Substitutions in a nanobody against Diadema echinoidin-like protein

The target, echinoidin-like protein from Diadema: MKLTIAFLVVLASYMAVGGQAYGCCPQYWTGFHGSCYRLFLAKKNWQEAENHCVRLGGHLTSVTSEAENDFLYNFWRDTFKTPSGWGFWIGYNDIRTERAWVWSDHSTLRAPYTKWRKNQPDNYKGSQNCGRMWYTGTTSDTARDWDDCSCGYLGNYICKLTF

The starting nanobody, numbered sequentially: QVQLQESGGGLVQPGGSLTLSCAASGYTDRITAVGWFRQAPGKENEGVAAIFIAVDYKTYADSVKGRFTISRDNAKDTVYLRMNSLKPEDTAIYYCASRVMSPDGTHLDEYWGQGTQVTVSS

Computed backbone of the complex, before any changes:
Amino acid sequence: MKLTIAFLVVLASYMAVGGQAYGCCPQYWTGFHGSCYRLFLAKKNWQEAENHCVRLGGHLTSVTSEAENDFLYNFWRDTFKTPSGWGFWIGYNDIRTERAWVWSDHSTLRAPYTKWRKNQPDNYKGSQNCGRMWYTGTTSDTARDWDDCSCGYLGNYICKLTF
Amino acid sequence: QVQLQESGGGLVQPGGSLTLSCAASGYTDRITAVGWFRQAPGKENEGVAAIFIAVDYKTYADSVKGRFTISRDNAKDTVYLRMNSLKPEDTAIYYCASRVMSPDGTHLDEYWGQGTQVTVSS
């Protein structure tokens, strides 16, 4: 009885939000705080991943807050029952101008959010120009943080539709 | 390149309706999204509504949900914003913007119309 009431209240609240039909994400996309995200299991280099997101009308995901970072990490982790350590591409890159990191979706932050792993980005020999979020599984300090990586590696990726 | 031409703005009483049009010309087959934005005096530009074409998805700012409807006439390369139950707070210059995929598919370019004034006043 109590669980049935709580379930109906939650369902009614969910249906009331969805009662306008717009504001839900497209089929196969996951919503978070007004944006829509989709993880792709195909492995692509950074540019091919970005091109795919662009064809869908979006970009490789930006990360504009700790809450968004946590969501993306959990979203990726929960798709894989045994996540690899490599993680997934994000839209942060310095391809156009070395050491001038930008989001491919051109998102602008008054106080830019970053979650670089300690001593990253290192820009080693100019071969690491693209960002990824990764998971070691071995320490909390390396969970949910970013690394710069050669843009040519093949990886999973998350597209974001931005308004 | 893509050119955008807005029309349909004007003066309307509170509770009234207007429909804005955004006609696109040029290389329109690479348009991936079209949005309406507005800027009221002394305020920042804000998104109002958008269509993402490839995924057939429409989205709205919370302030206009249930009152505004975005739609597209693919045959005429025209996007509409039907605005119902207008409020004085909806007074602004309304801009159409498009996101256009580059010919090589590597990035999105952004094109803006000139804006059309909507005034809601009794």

All structures and outcomes here are computed, and none has been checked by experiment.

The first mutant changes the binder's K to T at position 58 and R to L at position 99. K58 grazes target Y22 and G23, while R99 hydrogen-bonds to the backbone of target T162. Predicted affinity falls relative to the starting design, our incumbent. No reliable pose emerges; losing the hydrogen bond may matter, but the substitutions cannot be separated.

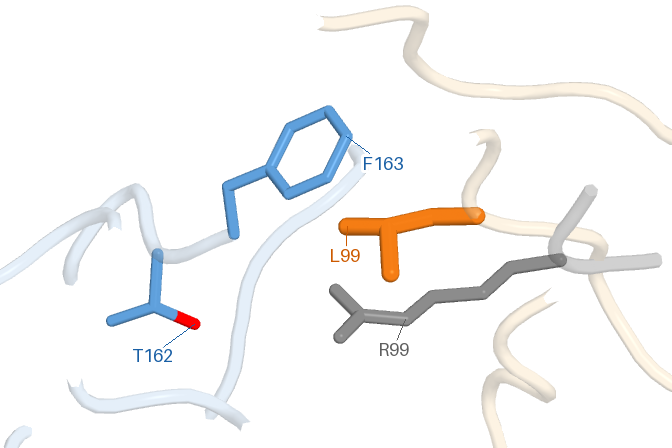
R to L at position 99 near target T162 and F163, with the old side chain gray, the new one orange and target residues blue. Only one of the repeated predictions is pictured each time, with dashes for its possible hydrogen bonds; the text goes by what most predictions agree on, which may be fewer bonds.

Next comes G to Y at position 105, in CDR3, where the glycine skims target N51 and V54. With tyrosine in place, the nanobody becomes a weaker predicted binder. Its placement is uncertain, but a bulky ring may fit poorly beside this target helix.

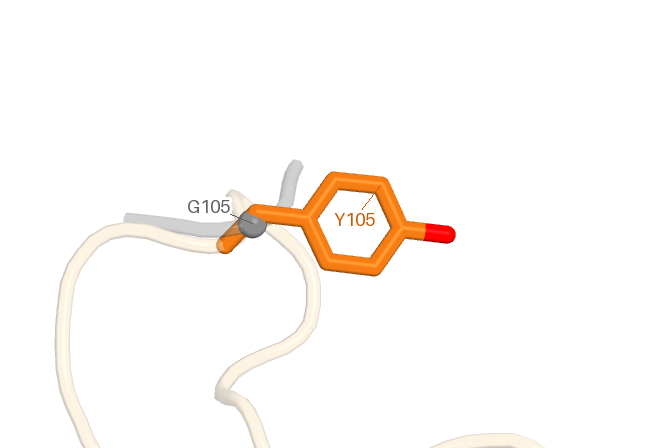
G to Y at binder position 105.

This mutant combines Y to N at position 57 with G to N at position 105. Unlike the peripheral G105, Y57 in CDR2 lies against target C24, C25, P26 and C36 and hydrogen-bonds to the C24 backbone. Computed binding is down against the incumbent. There is no dependable pose, though I suspect asparagine cannot cover that nonpolar patch.

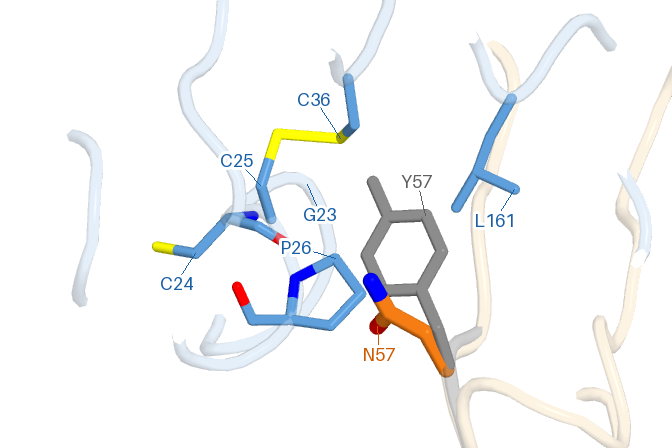
Y to N at position 57, overlaid on the earlier pose near target C24, C25, P26 and C36.

Now Y to F at position 57 removes the hydroxyl from the residue bonded to target C24, and M to E at position 101 replaces a CDR3 contact with target V54 and R55. The pair is expected to bind less tightly. With no convincing pose, either the missing hydroxyl or the new charge could be responsible.

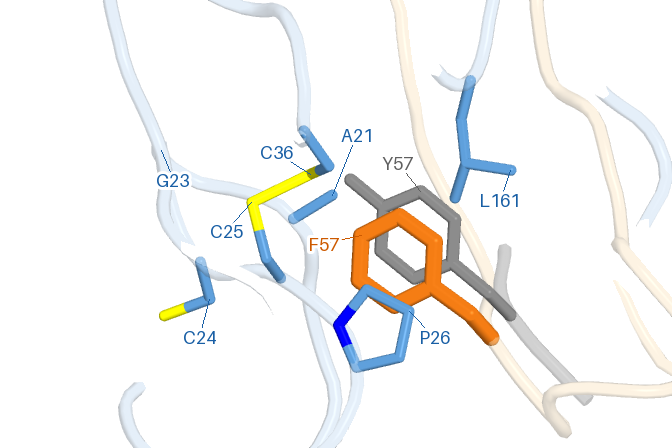
Y to F at position 57 near target C24, C25, P26 and C36.

Here R to D at position 99 joins M to E at position 101, replacing the residues that touch target T162, V54 and R55. Modelled affinity worsens sharply. The docking is unresolved, but plausibly aspartate cannot donate arginine's hydrogen bond, and glutamate replaces methionine's nonpolar surface poorly.

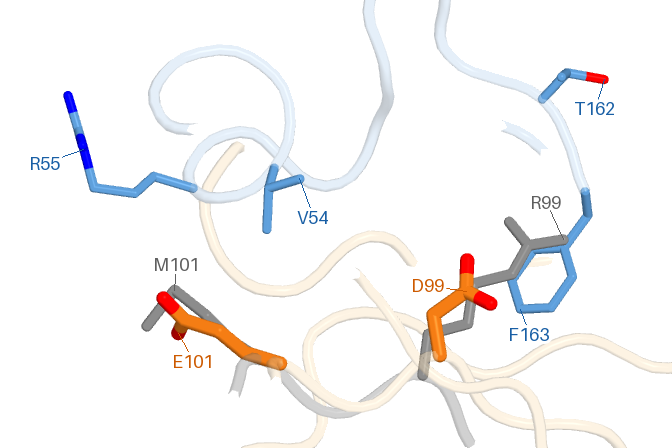
R to D at position 99 and M to E at position 101 near target V54, R55, T162 and F163.

F to R at position 52 replaces a CDR2 ring resting on target L161. Following this substitution, the nanobody is predicted to bind more weakly. No trustworthy contacts can be read, but a flexible, charged side chain seems a poor partner for leucine.

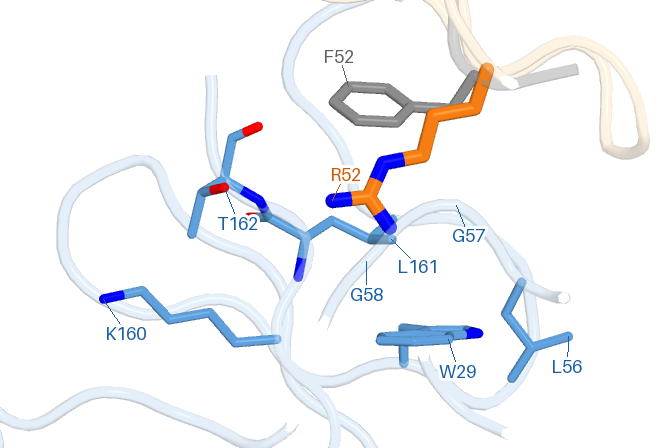
F to R at position 52, overlaid on the earlier pose near target W29, L56, L161 and T162.

E to R at position 110 reverses the charge of a CDR3 residue with no consistent target contact. Predicted affinity rises greatly, and this mutant becomes the incumbent. The arginine lies against the target's last residue, F163, and hydrogen-bonds to its backbone, perhaps attracted by the terminal carboxylate that glutamate would repel. The nanobody also resettles, bringing its A33 onto target F163 and its V55 and Y57 onto target L161. Binder Y60 leaves target Y22, and binder R99 loses its bond to target T162.

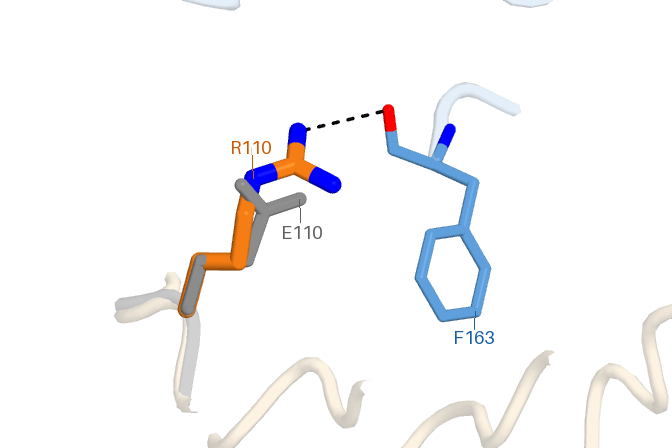
E to R at position 110 near target F163, with the old binder overlaid on the new pose.

F to L at position 52 trims a side chain that now spans target L161, T162 and F163. Once leucine is introduced, the modelled binder is far weaker. Leucine keeps only F163, and as the nanobody moves, its V55 leaves target L56 and its Y57 leaves target C36 and L161, although its L108 gains target G58. Hydrophobicity alone seems insufficient; the ring may seat the whole loop.

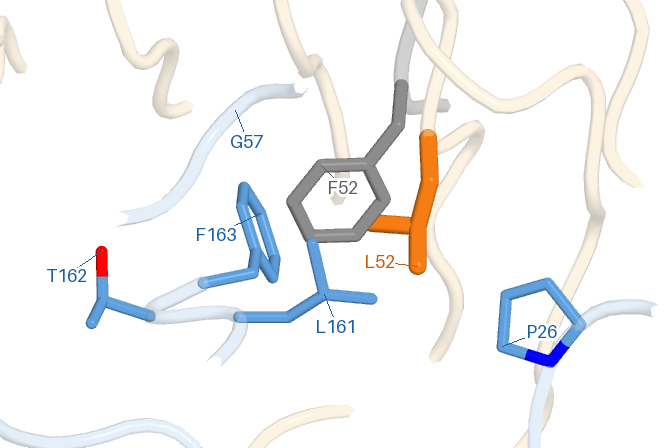
F to L at position 52 near target L161, T162 and F163.

The next mutant pairs F to Q at position 52 with R to K at position 110, altering the ring on target L161 to F163 and the arginine bonded to F163. Computed binding is far below the incumbent's. Glutamine trades packing for a hydrogen bond to the target T162 backbone, while lysine touches F163 without bonding. Binder V55 and Y57 again slip off target L56 and L161, suggesting that the missing ring contributes.

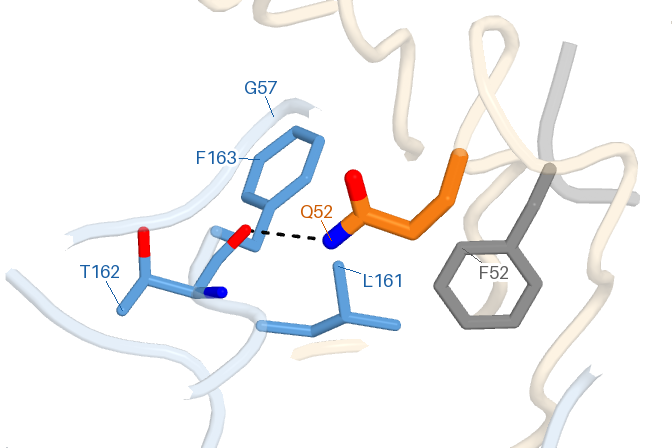
F to Q at position 52 near target G57, L161, T162 and F163.

Y to S at position 57 removes the ring covering target C24, C25, P26, C36 and L161. This is expected to leave the nanobody binding much less tightly. Serine reaches only P26, the bond to C24 disappears, and binder V55 slides off target L161. A hydroxyl apparently achieves little here without the ring's reach and surface.

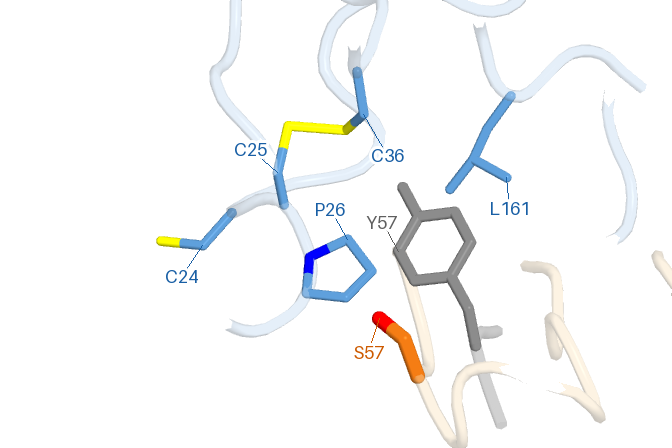
Y to S at position 57 near target C24, C25, P26, C36 and L161.

Now take G to Y at position 35, in CDR1, with T to Q at position 59, in CDR2. The glycine just brushes target F163, and the threonine currently has no stable contact. Predicted affinity worsens greatly. Both new residues touch F163, with tyrosine bonding to the target backbone at T162 and glutamine at G34; binder Y57 adds a bond to target G23. However, binder A33 and F52 lose F163 and binder V55 loses target L56, so the added bulk may displace more valuable packing.

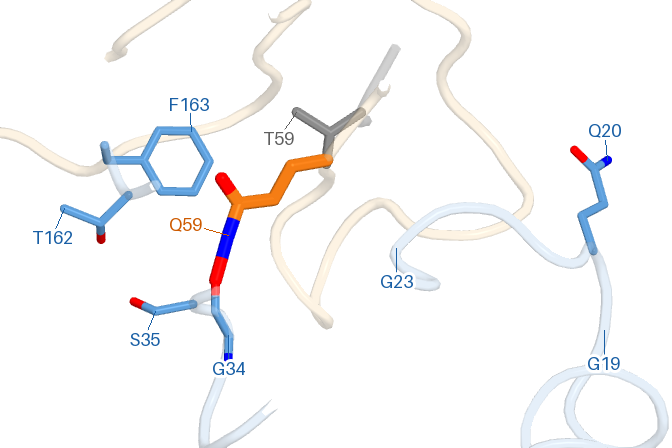
T to Q at position 59 near target G34, S35 and F163.

G to L at position 35 revisits the glycine near target F163, together with A to P at position 54, where the CDR2 alanine touches target L56. Afterwards the nanobody is predicted to bind more strongly, and both substitutions are kept. Leucine meets F163, while proline spreads across target R55, L56 and G57. In the adjusted pose, binder T59 regains F163, and binder R99 and R110 hydrogen-bond to target T162 and H59 respectively. Binder A33 and F52 give up F163, and binder V55 leaves target W29. Better nonpolar filling is a likely explanation, though neither substitution is isolated.

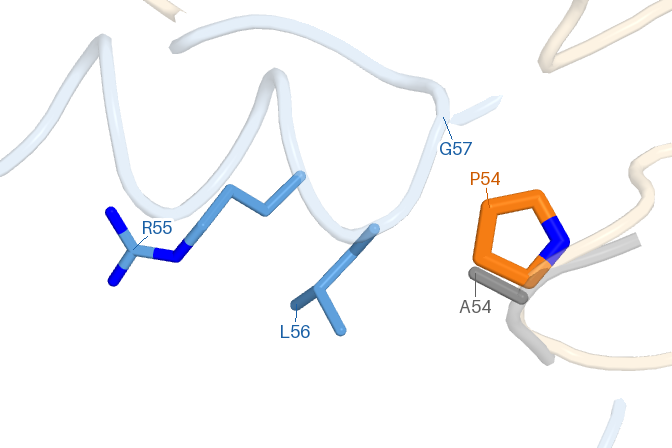
A to P at position 54 near target R55, L56 and G57.

In CDR3, H to Y at position 107 accompanies L to S at position 108. The histidine grazes target V54, and the leucine rests on target V54 and H59. Modelled affinity stays about level, so the incumbent stands. Tyrosine remains peripheral, while serine hydrogen-bonds to H59 and, through its backbone, to target H106. Binder R99 gains a bond to target G57, but binder R110 loses its bonds to target H59 and D105, which looks like an even trade.

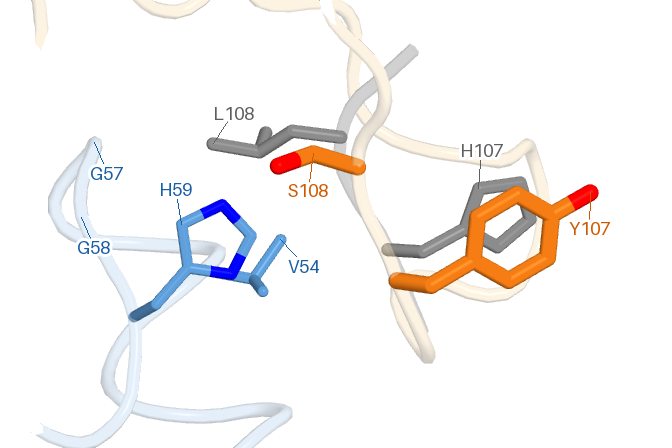
H to Y at position 107 and L to S at position 108 near target V54 and H59.

G to S at position 105 adds a small side chain where glycine skims target N51 and V54. With serine introduced, the predicted binder is neither appreciably tighter nor weaker, and glycine stays. Serine touches target R55, but this contact apparently adds little.

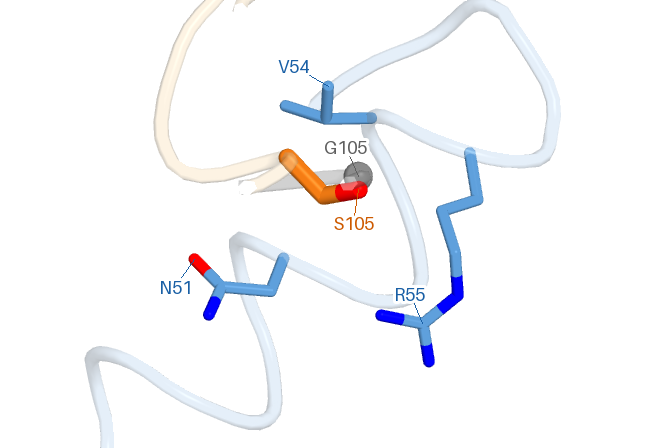
G to S at position 105 near target N51, V54 and R55.

L to D at position 108 replaces the leucine on target V54 and H59 with an acid. Computed binding is essentially flat, leaving the incumbent in place. Aspartate hydrogen-bonds to H59, and again binder R99 gains target G57 while binder R110 loses its bonds to target H59 and D105. Position 108 seems to work through either packing or hydrogen bonding.

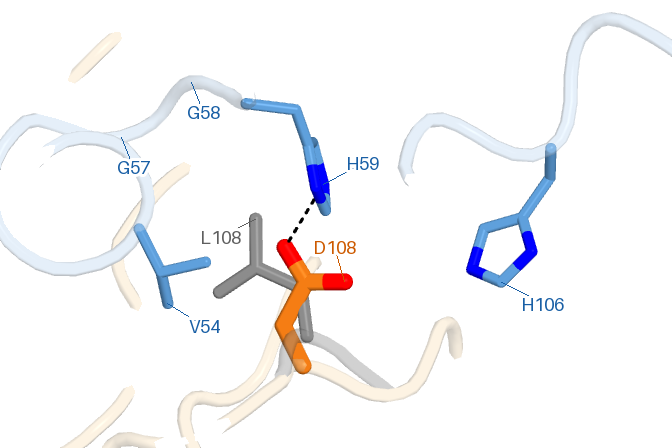
L to D at position 108 near target V54, H59 and H106.

T to F at position 59 enlarges a residue that now sits against target F163. The substitution is expected to leave binding much weaker. No credible pose remains, so crowding around F163 is only a guess, though it fits the earlier mutant carrying glutamine here.

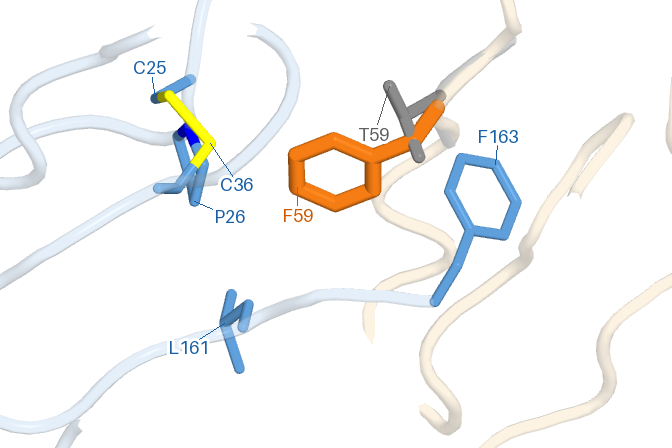
T to F at position 59, overlaid on the earlier pose near target C36, L161 and F163.

In CDR1, A to V at position 33 and V to M at position 34 change residues that currently lack any persistent target contact. Predicted affinity improves, and the pair joins the incumbent. Valine reaches target G57, perhaps filling a small gap, while methionine stays out of the interface. An indirect effect of methionine on the loop cannot be excluded.

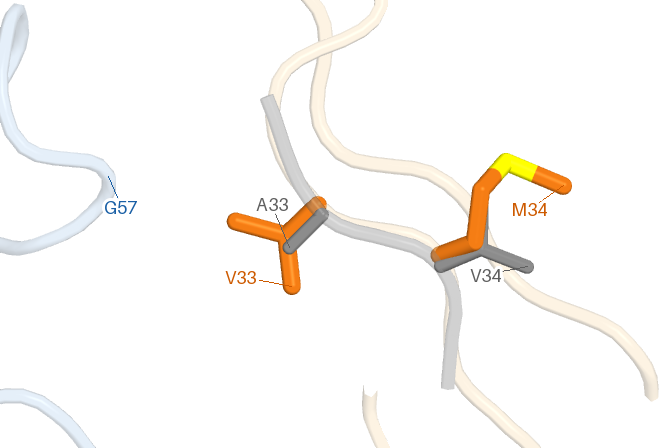
A to V at position 33 and V to M at position 34, shown with target G57.

T to I at position 32 comes with Y to E at position 57. The CDR1 threonine lightly touches target V54 and G57, while the tyrosine still bonds to target C24 and covers the surrounding patch. Following these substitutions, the nanobody is predicted to bind far more weakly. Its pose is undefined; losing the ring is the likelier cause, given the serine result at position 57.

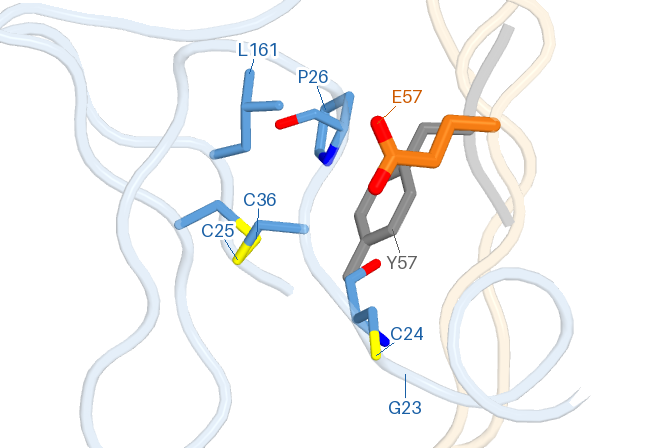
Y to E at position 57, overlaid on the earlier pose near target C24, C25, P26 and C36.

The best design, predicted to bind far better than the start, therefore carries A to V at position 33, V to M at position 34, G to L at position 35, A to P at position 54 and E to R at position 110.

Its sequence is: QVQLQESGGGLVQPGGSLTLSCAASGYTDRITVMLWFRQAPGKENEGVAAIFIPVDYKTYADSVKGRFTISRDNAKDTVYLRMNSLKPEDTAIYYCASRVMSPDGTHLDRYWGQGTQVTVSS

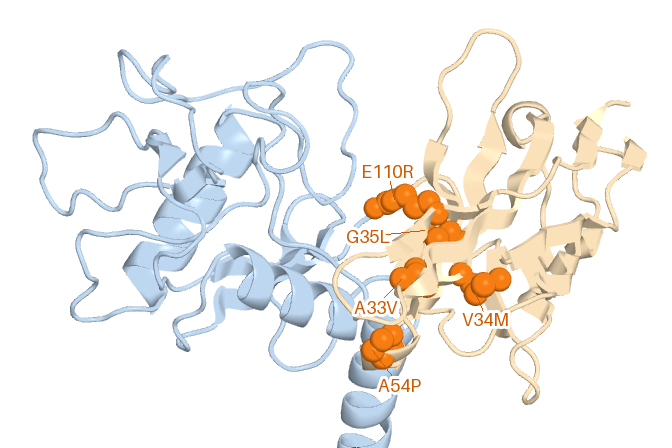
The final complex, with the target pale blue, the binder pale orange and side chains that differ from the start as orange spheres.

Against this target, the predictions favor two aromatic anchors in CDR2: F52 on target L161 and T162, and Y57 across target C24, C25, P26 and C36, with its hydrogen bond to the C24 backbone. They strongly favor arginine over glutamate at binder position 110, where it ends up engaging target H59, D105 and H106. Target F163 is best surrounded by binder L35, F37, A50 and a compact T59. Modest nonpolar side chains, binder V33, P54 and M101, suit the target stretch from V54 to G57, and binder R99 supplies a hydrogen bond to target T162, although the evidence at these four positions and at 35 comes from paired substitutions.

The predictions tolerate serine at binder position 105 and small polar residues at 108, without reward. They disfavor nonaromatic replacements at 52 or 57, bulky rings at 59 or 105, and acids at 99 and 101 together. Extra hydrogen bonds do not appear worthwhile when they come at the cost of the packing made by CDR2.